# Fitting a nanobody to the strands of a PepSY-like protein

One arginine stood out on the target's strands, because two loops of the starting nanobody met over it. It belonged to a beta-lactamase-inhibitor-like PepSY-like domain-containing protein from Bacteroidota.

The target sequence: MFTLLSAAVFANSPSAVNEKVLKAFKETFTAAEQVKWNEGDNSYSVRFIQDDIRYIVYYDKDGVITSSMRFYEPAKLPMNILKAISQRYADKTAFGVTEITAGDEVAYFVRMQDAKYYYTIKFNAFAEGFRYEKLKKQQ

The starting nanobody: QVQLVESGGGLVQAGGSLRLSCAASGFTISILSMYWYRQAPGKEREWVAAIDGFDDSTEYADSVKGRFTISRDNAKNTVYLQMNSLKPEDTAVYYCYVEARGFYWGQGTQVTVSA

Modelled complex:
Amino acid sequence: MFTLLSAAVFANSPSAVNEKVLKAFKETFTAAEQVKWNEGDNSYSVRFIQDDIRYIVYYDKDGVITSSMRFYEPAKLPMNILKAISQRYADKTAFGVTEITAGDEVAYFVRMQDAKYYYTIKFNAFAEGFRYEKLKKQQ
Amino acid sequence: QVQLVESGGGLVQAGGSLRLSCAASGFTISILSMYWYRQAPGKEREWVAAIDGFDDSTEYADSVKGRFTISRDNAKNTVYLQMNSLKPEDTAVYYCYVEARGFYWGQGTQVTVSA
């Protein structure tokens, strides 16, 4: 029988996290894998993978989600944003998404590229987008 | 208040070394991907190195691969860029960058490599 006592494992384990927060997490994210907790100033954060999406979720001490980040490929974007991309950015290739939710606000930061540049386009929930960043590719 | 502060830049002769630091405040870096970028005079900002928030794997631009090493110390909430075998082409302002609950850049630190 394998003994799983490691200081590194339990230093970032659920036992360092408030019971309310652990319960809220387990109830919401039932298939989470590769879970790692971190305790911050008056808050907790957790990163994990669920259904091929990489998550970072922030909790207050009472187990309420205060913000979250989701990292995924563009195919998982809401259909209205996918449509907006195909209509307004057809000359670019999307390759990554950072979705940030805080309070009642959500933003989708879509990473795109063409031959010369990397772009980040920020979309709101209504698929209204603007260029957030443009960086020249290195040869 | 989220803030990134770079330090450790300076003047160094070609072939020399510098270690840049990026101290984070207002958030904890331990589970976040962290990045270094640089901008040379008259050029656009370019990516240099990244350390992944999930498994700490590292990636580098081809121009610095084998010479630069990104690392972090979660206890100090700090990201580092060890720069070895410096070339005049490495002269730039170096910035750290994070995607946390927003997108944050540091103020930059100047690195100048003389021939």

Numbering ran sequentially along each chain, without an antibody scheme. Every structure and outcome here came from computer prediction, and none was measured.

That arginine was target Arg47, touched by binder Ile31 in CDR1 and Phe54 in CDR2. Elsewhere, CDR3 reached target Tyr58, Phe109 and Tyr132. Each trial began from the best design so far, the reference, and was compared with it.

## Trial 1: p.Tyr97Arg + p.Arg101Gln

With these two CDR3 replacements, predicted affinity was far higher. Binder Tyr97 had only grazed target Glu133, whereas Arg97 formed a salt bridge with it. Binder Gln101 stayed against target Tyr58 and traded packing on Ser67 for a hydrogen bond. The charge pair plausibly helped, though neither replacement was tested alone. Both entered the reference.

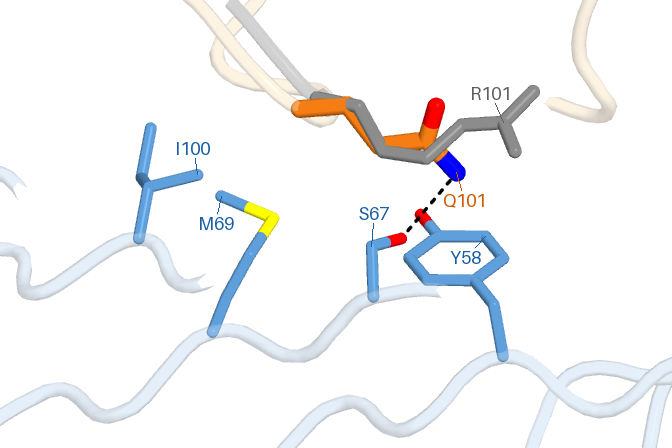
Binder p.Arg101Gln is shown with the old side chain gray, the new one orange, and target Tyr58, Ser67, Met69 and Ile100 blue. Each close-up shows one of several predicted models, with close polar atoms joined by dashes; the text counts only contacts that most of the models share.

## Trial 2: p.Ser30Thr + p.Phe54Glu + p.Asp55Tyr

This trio was predicted to be very harmful and was dropped. Binder Ser30 had hydrogen-bonded to target Asn38, binder Phe54 had rested on target Arg47, Ile49 and Arg54, and binder Asp55 had lacked a steady partner. The variant could not be placed reliably, so new contacts offered no explanation. Perhaps ring packing suited those arginines better than an opposite charge.

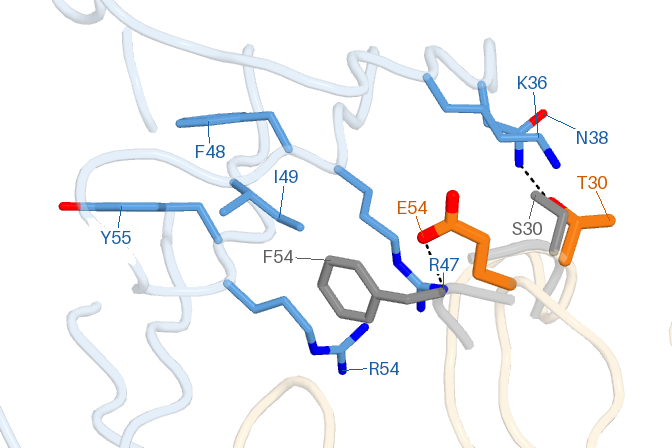
Binder p.Phe54Glu + p.Ser30Thr appears with target Asn38, Arg47, Ile49 and Arg54.

## Trial 3: p.Ile31Phe + p.Phe54Trp + p.Gln101Phe

One aromatic replacement in each CDR gave much higher predicted affinity. Binder Ile31 had touched target Lys36, Ser45 and Arg47, and Phe31 added Trp37, Asn38, Val46 and Ile56. Binder Trp54 kept the backbone hydrogen bond to target Arg47 and also reached Phe48. Binder Phe101 gave up the bond to target Ser67 but covered Met69 as well as Tyr58.

Together, the rings probably buried enough surface to outweigh losses such as the salt bridge from binder Asp52 to target Arg54. All three were carried forward.

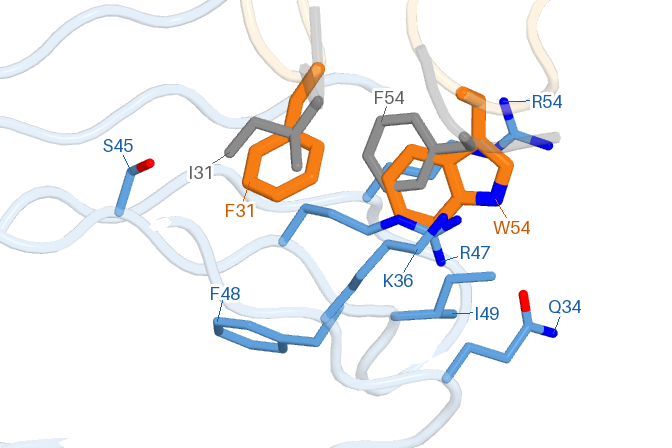
Binder p.Phe54Trp + p.Ile31Phe is drawn with target Lys36, Ser45, Arg47 and Phe48.

## Trial 4: p.Phe31Arg + p.Leu32Glu + p.Phe101Tyr

Predicted affinity was far lower with this set, and the reference stood. Binder Phe31 had spread across the target strands, while binder Leu32 and Phe101 had shared target Met69. No dependable arrangement emerged for the variant. Burying two new charges may have been costly, but that remained an inference.

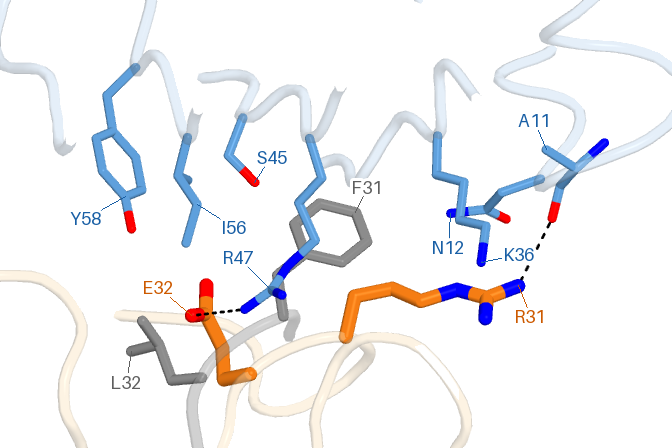
Binder p.Phe31Arg + p.Leu32Glu appears with target Lys36, Arg47, Ile56 and Tyr58.

## Trial 5: p.Gly102Asn + p.Phe103Asp

This CDR3 pair was predicted to be harmful and was set aside. Binder Phe103 had lain against target Thr120, Tyr132 and Glu133, with a backbone hydrogen bond to Tyr132, while binder Gly102 had made only glancing contact. Neither new residue found a steady partner. A short acid probably made a poor substitute for a ring beside target Glu133.

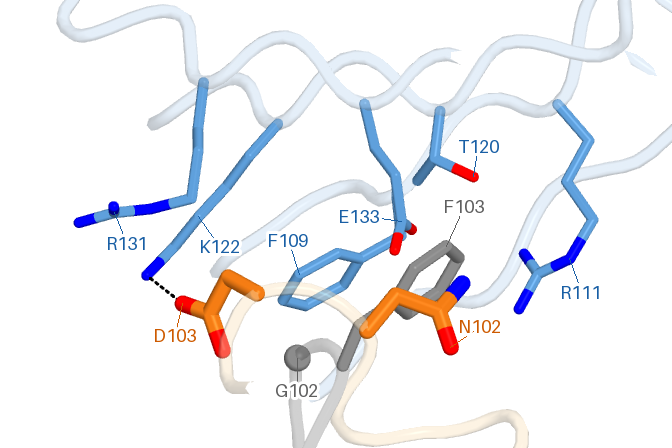
Binder p.Phe103Asp + p.Gly102Asn is shown near target Phe109, Thr120 and Glu133, with the old binder laid onto the new pose.

## Trial 6: p.Trp54Phe + p.Arg97Phe + p.Phe103Pro

These replacements lowered predicted affinity, so none was kept. Binder Phe54 no longer reached target Phe48, and binder Phe97 lost the salt bridge to target Glu133. Binder Pro103 still touched target Tyr132 but lost the backbone bond, possibly because proline has no amide hydrogen to donate.

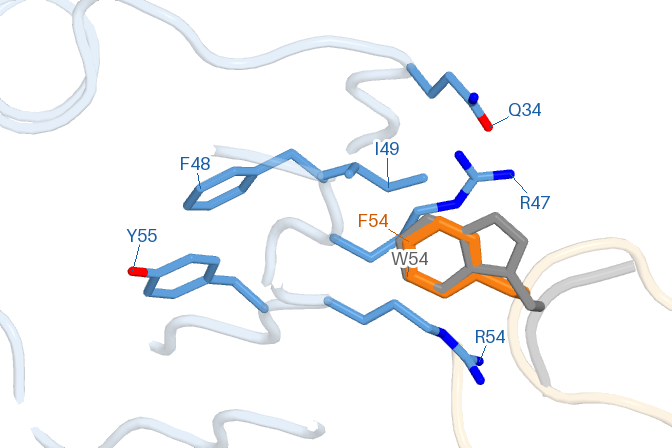
Binder p.Trp54Phe is drawn with target Arg47, Phe48, Ile49 and Arg54.

## Trial 7: p.Leu32Ser + p.Arg97Leu + p.Phe103Met

Here predicted affinity was much lower, leaving the reference unchanged. Binder Ser32 let go of target Met69, and binder Leu97 could not pair with target Glu133. Binder Met103 preserved the ring's contacts, which pointed toward the other two replacements without proving methionine harmless.

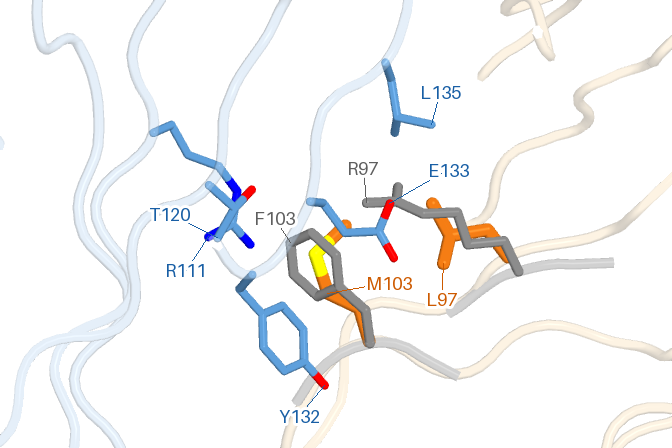
Binder p.Phe103Met + p.Arg97Leu appears with target Thr120, Tyr132, Glu133 and Leu135.

## Trial 8: p.Leu32Lys + p.Phe101Pro + p.Phe103Glu

The combination was predicted to be strongly harmful and was discarded. The nanobody shifted, and its Lys32 bonded to target Tyr58 instead of covering Met69. Binder Pro101 left target Tyr58 and Met69 for Ile100, while binder Glu103 merely brushed target Tyr132. New polar contacts apparently did not repay the lost aromatic packing.

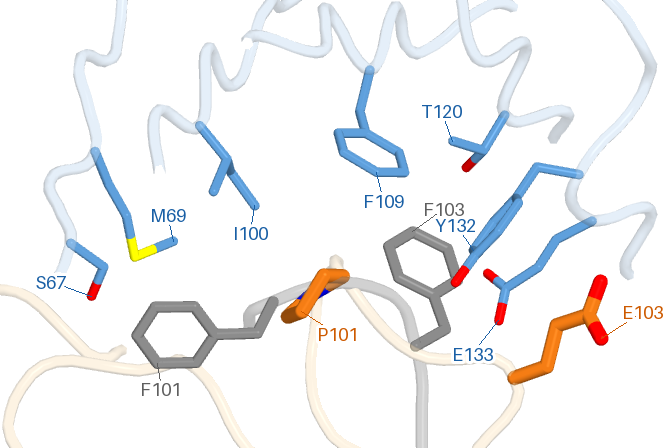
Binder p.Phe101Pro + p.Phe103Glu is shown with target Met69, Ile100, Tyr132 and Glu133.

## Trial 9: p.Trp54Met + p.Phe103Arg

Predicted affinity for this pair fell far below that of the reference, which stayed. Binder Trp54 and Phe103 had occupied separate patches, around target Arg47 and Tyr132. Flexible chains may have loosened both, but the modelled placement was too uncertain to tell.

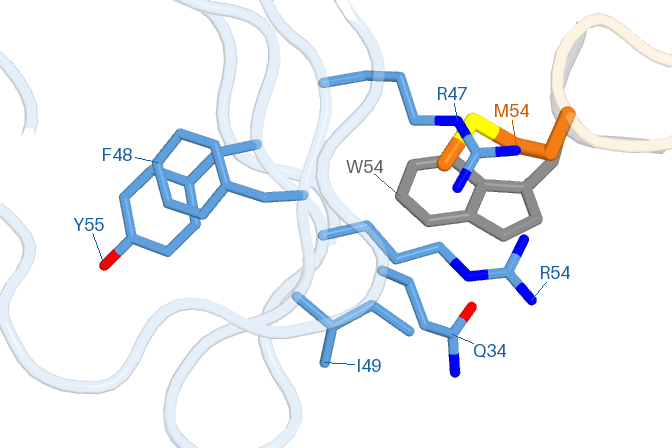
Binder p.Trp54Met is shown near target Arg47, Phe48 and Ile49, with the variant laid onto the earlier design's pose.

## Trial 10: p.Phe31Tyr + p.Phe101Trp

Enlarging these two rings was predicted to be very harmful, and neither replacement survived. Binder Tyr31 retained only target Arg47 and Ile56 from the broad phenylalanine footprint. Binder Trp101 kept target Tyr58 and Met69 and added Ile100. The losses suggested that even an extra hydroxyl fitted poorly at binder position 31, although the tryptophan could have contributed.

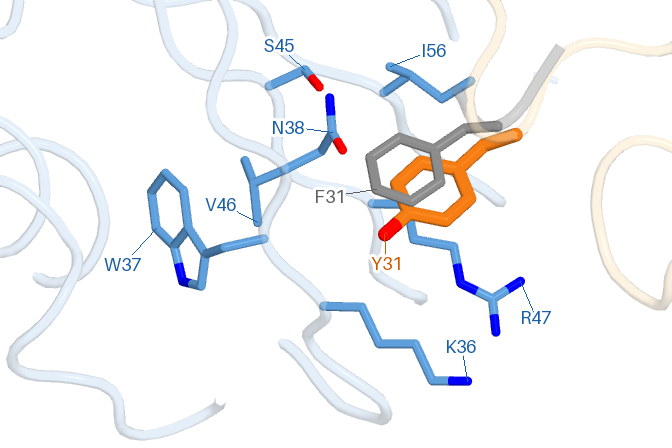
Binder p.Phe31Tyr appears with target Lys36, Trp37, Asn38, Arg47 and Ile56.

## Trial 11: p.Phe31Met + p.Leu32Tyr + p.Gly102Gln

Much lower predicted affinity ruled this set out. Binder Met31 lost target Trp37 and Ile56, and neighbouring binder Ser30 left target Asn38 for Lys36 and Arg47. Yet binder Tyr32 kept target Met69 and gained Ile56 and a hydrogen bond to Tyr58, while binder Gln102 remained peripheral. These mixed changes did not readily explain so large a drop.

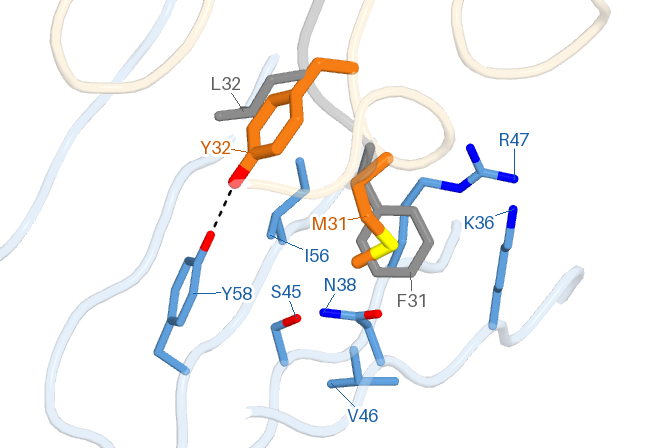
Binder p.Phe31Met + p.Leu32Tyr is drawn with target Lys36, Arg47, Ile56 and Tyr58.

## Trial 12: p.Ser30Gly + p.Arg97Glu + p.Gly102Ser

These three were predicted to be severely harmful, and the reference held. Binder Glu97 put a negative charge beside target Glu133, probably turning attraction into repulsion. Binder Gly30 lost the hydrogen bond to target Asn38. Binder Ser102 gained a backbone bond to target Tyr132, but binder Phe103 came away from target Thr120 and Glu133.

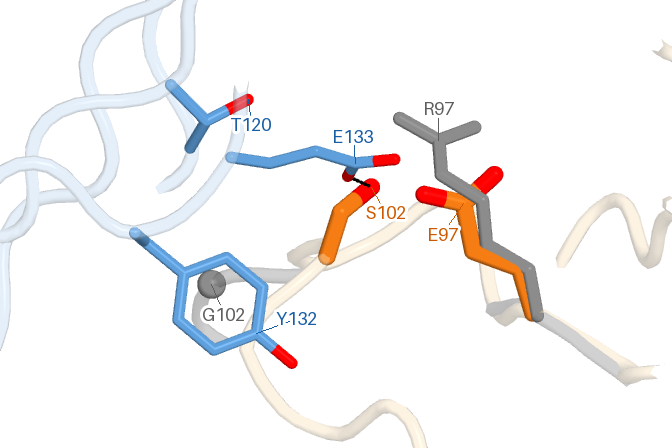
Binder p.Gly102Ser + p.Arg97Glu appears near target Thr120, Tyr132 and Glu133, with the old binder laid onto the new pose.

## Trial 13: p.Thr28Asn + p.Phe31Thr + p.Phe101His

With these polar replacements, predicted affinity was far lower, and none went forward. Binder position 28 hardly met the target before or after. Binder Thr31 held only target Arg47, and binder His101 kept target Tyr58 but lost Met69. The smaller side chains presumably left too much surface uncovered.

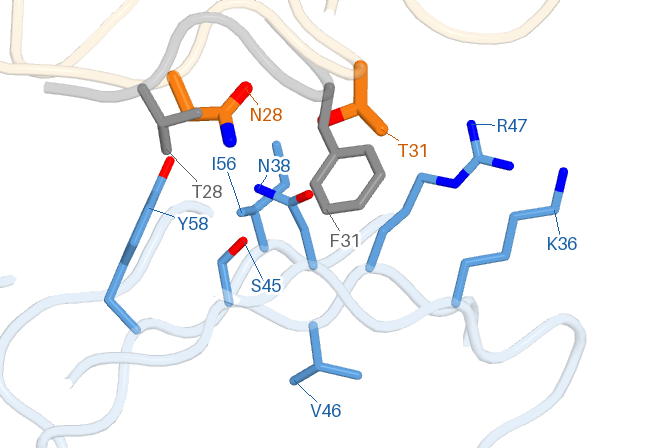
Binder p.Phe31Thr + p.Thr28Asn is shown with target Asn38, Ser45, Arg47 and Tyr58.

## Trial 14: p.Ser30Asn + p.Gly102Met + p.Phe103Trp

This bulkier set was predicted to be highly harmful and was rejected. Binder Asn30 preserved the contacts with target Asn38, and binder Met102 scarcely engaged. Binder Trp103 reached target Phe109 but lost Thr120, Glu133 and the backbone bond to Tyr132. Extra bulk may have displaced the loop, since binder Phe101 also left target Tyr58.

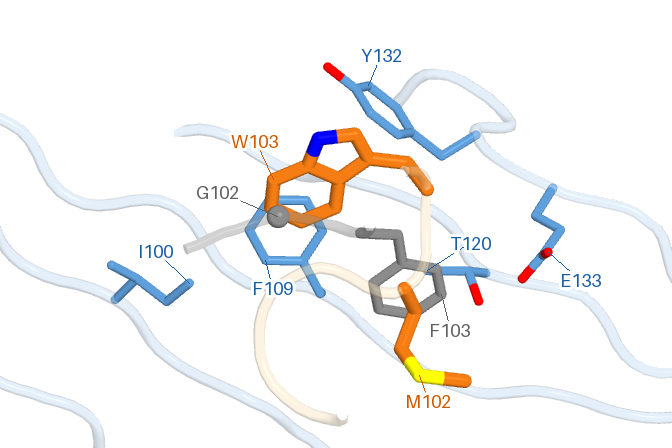
Binder p.Phe103Trp + p.Gly102Met is drawn with target Phe109, Thr120, Tyr132 and Glu133.

## Trial 15: p.Ser30Ala + p.Glu99Phe + p.Ala100Trp

Together these were predicted to be helpful, and they joined the reference. Binder Phe99 exchanged a salt bridge with target Arg111 for packing against Met69, Thr98, Ile100 and Phe109. Binder Trp100 covered target Tyr58 as well as Met69, which alanine had already touched. Binder Ala30 stayed against target Asn38 without the hydrogen bond. Covering the largely hydrophobic patch under CDR3 probably outweighed both polar losses.

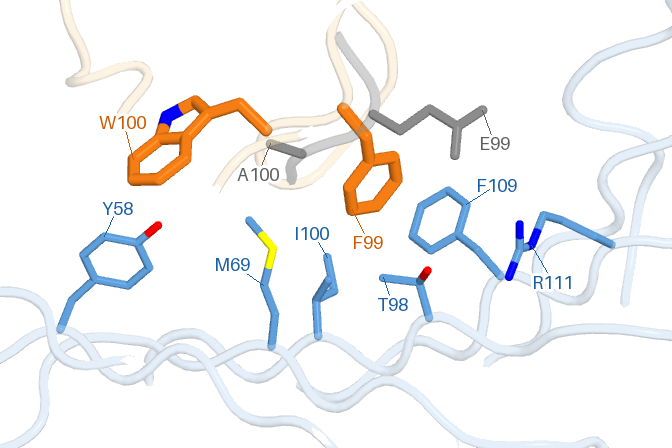
Binder p.Glu99Phe + p.Ala100Trp appears with target Tyr58, Met69, Ile100, Phe109 and Arg111.

## The resulting design and what the predictions favored

The best design combined trials 1, 3 and 15. Its interface was confidently modelled, and its predicted affinity was far higher than at the start.

Its sequence: QVQLVESGGGLVQAGGSLRLSCAASGFTIAFLSMYWYRQAPGKEREWVAAIDGWDDSTEYADSVKGRFTISRDNAKNTVYLQMNSLKPEDTAVYYCRVFWFGFYWGQGTQVTVSA

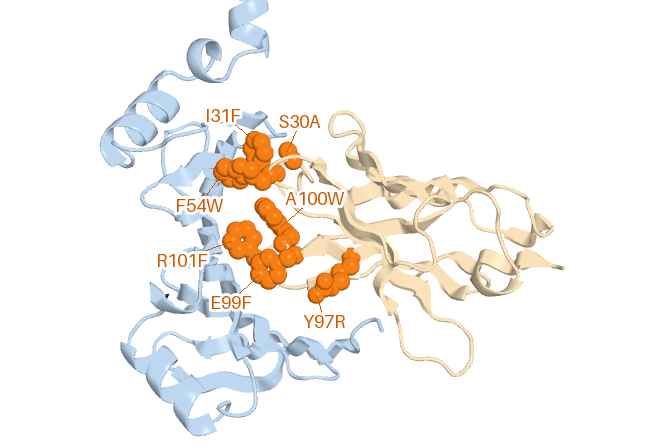
The whole final complex shows the target pale blue, the binder pale orange, and side chains that differ from the start as orange spheres.

So what did this target want? The predictions favored aromatic coverage of its strands: binder Phe31 across target Lys36 and Arg47, binder Trp54 on target Arg47 to Ile49, and binder Phe99, Trp100 and Phe101, with Leu32, around target Met69. Binder Phe103 supplied packing and a backbone bond at target Tyr132, and binder Arg97 supplied a positive charge for target Glu133.

Because replacements always came in groups, each preference remained an inference. The predictions disfavored sets that removed that positive charge or put small or charged side chains in place of the rings. Bigger was not reliably better either: at binder positions 31, 101 and 103, they favored keeping phenylalanine.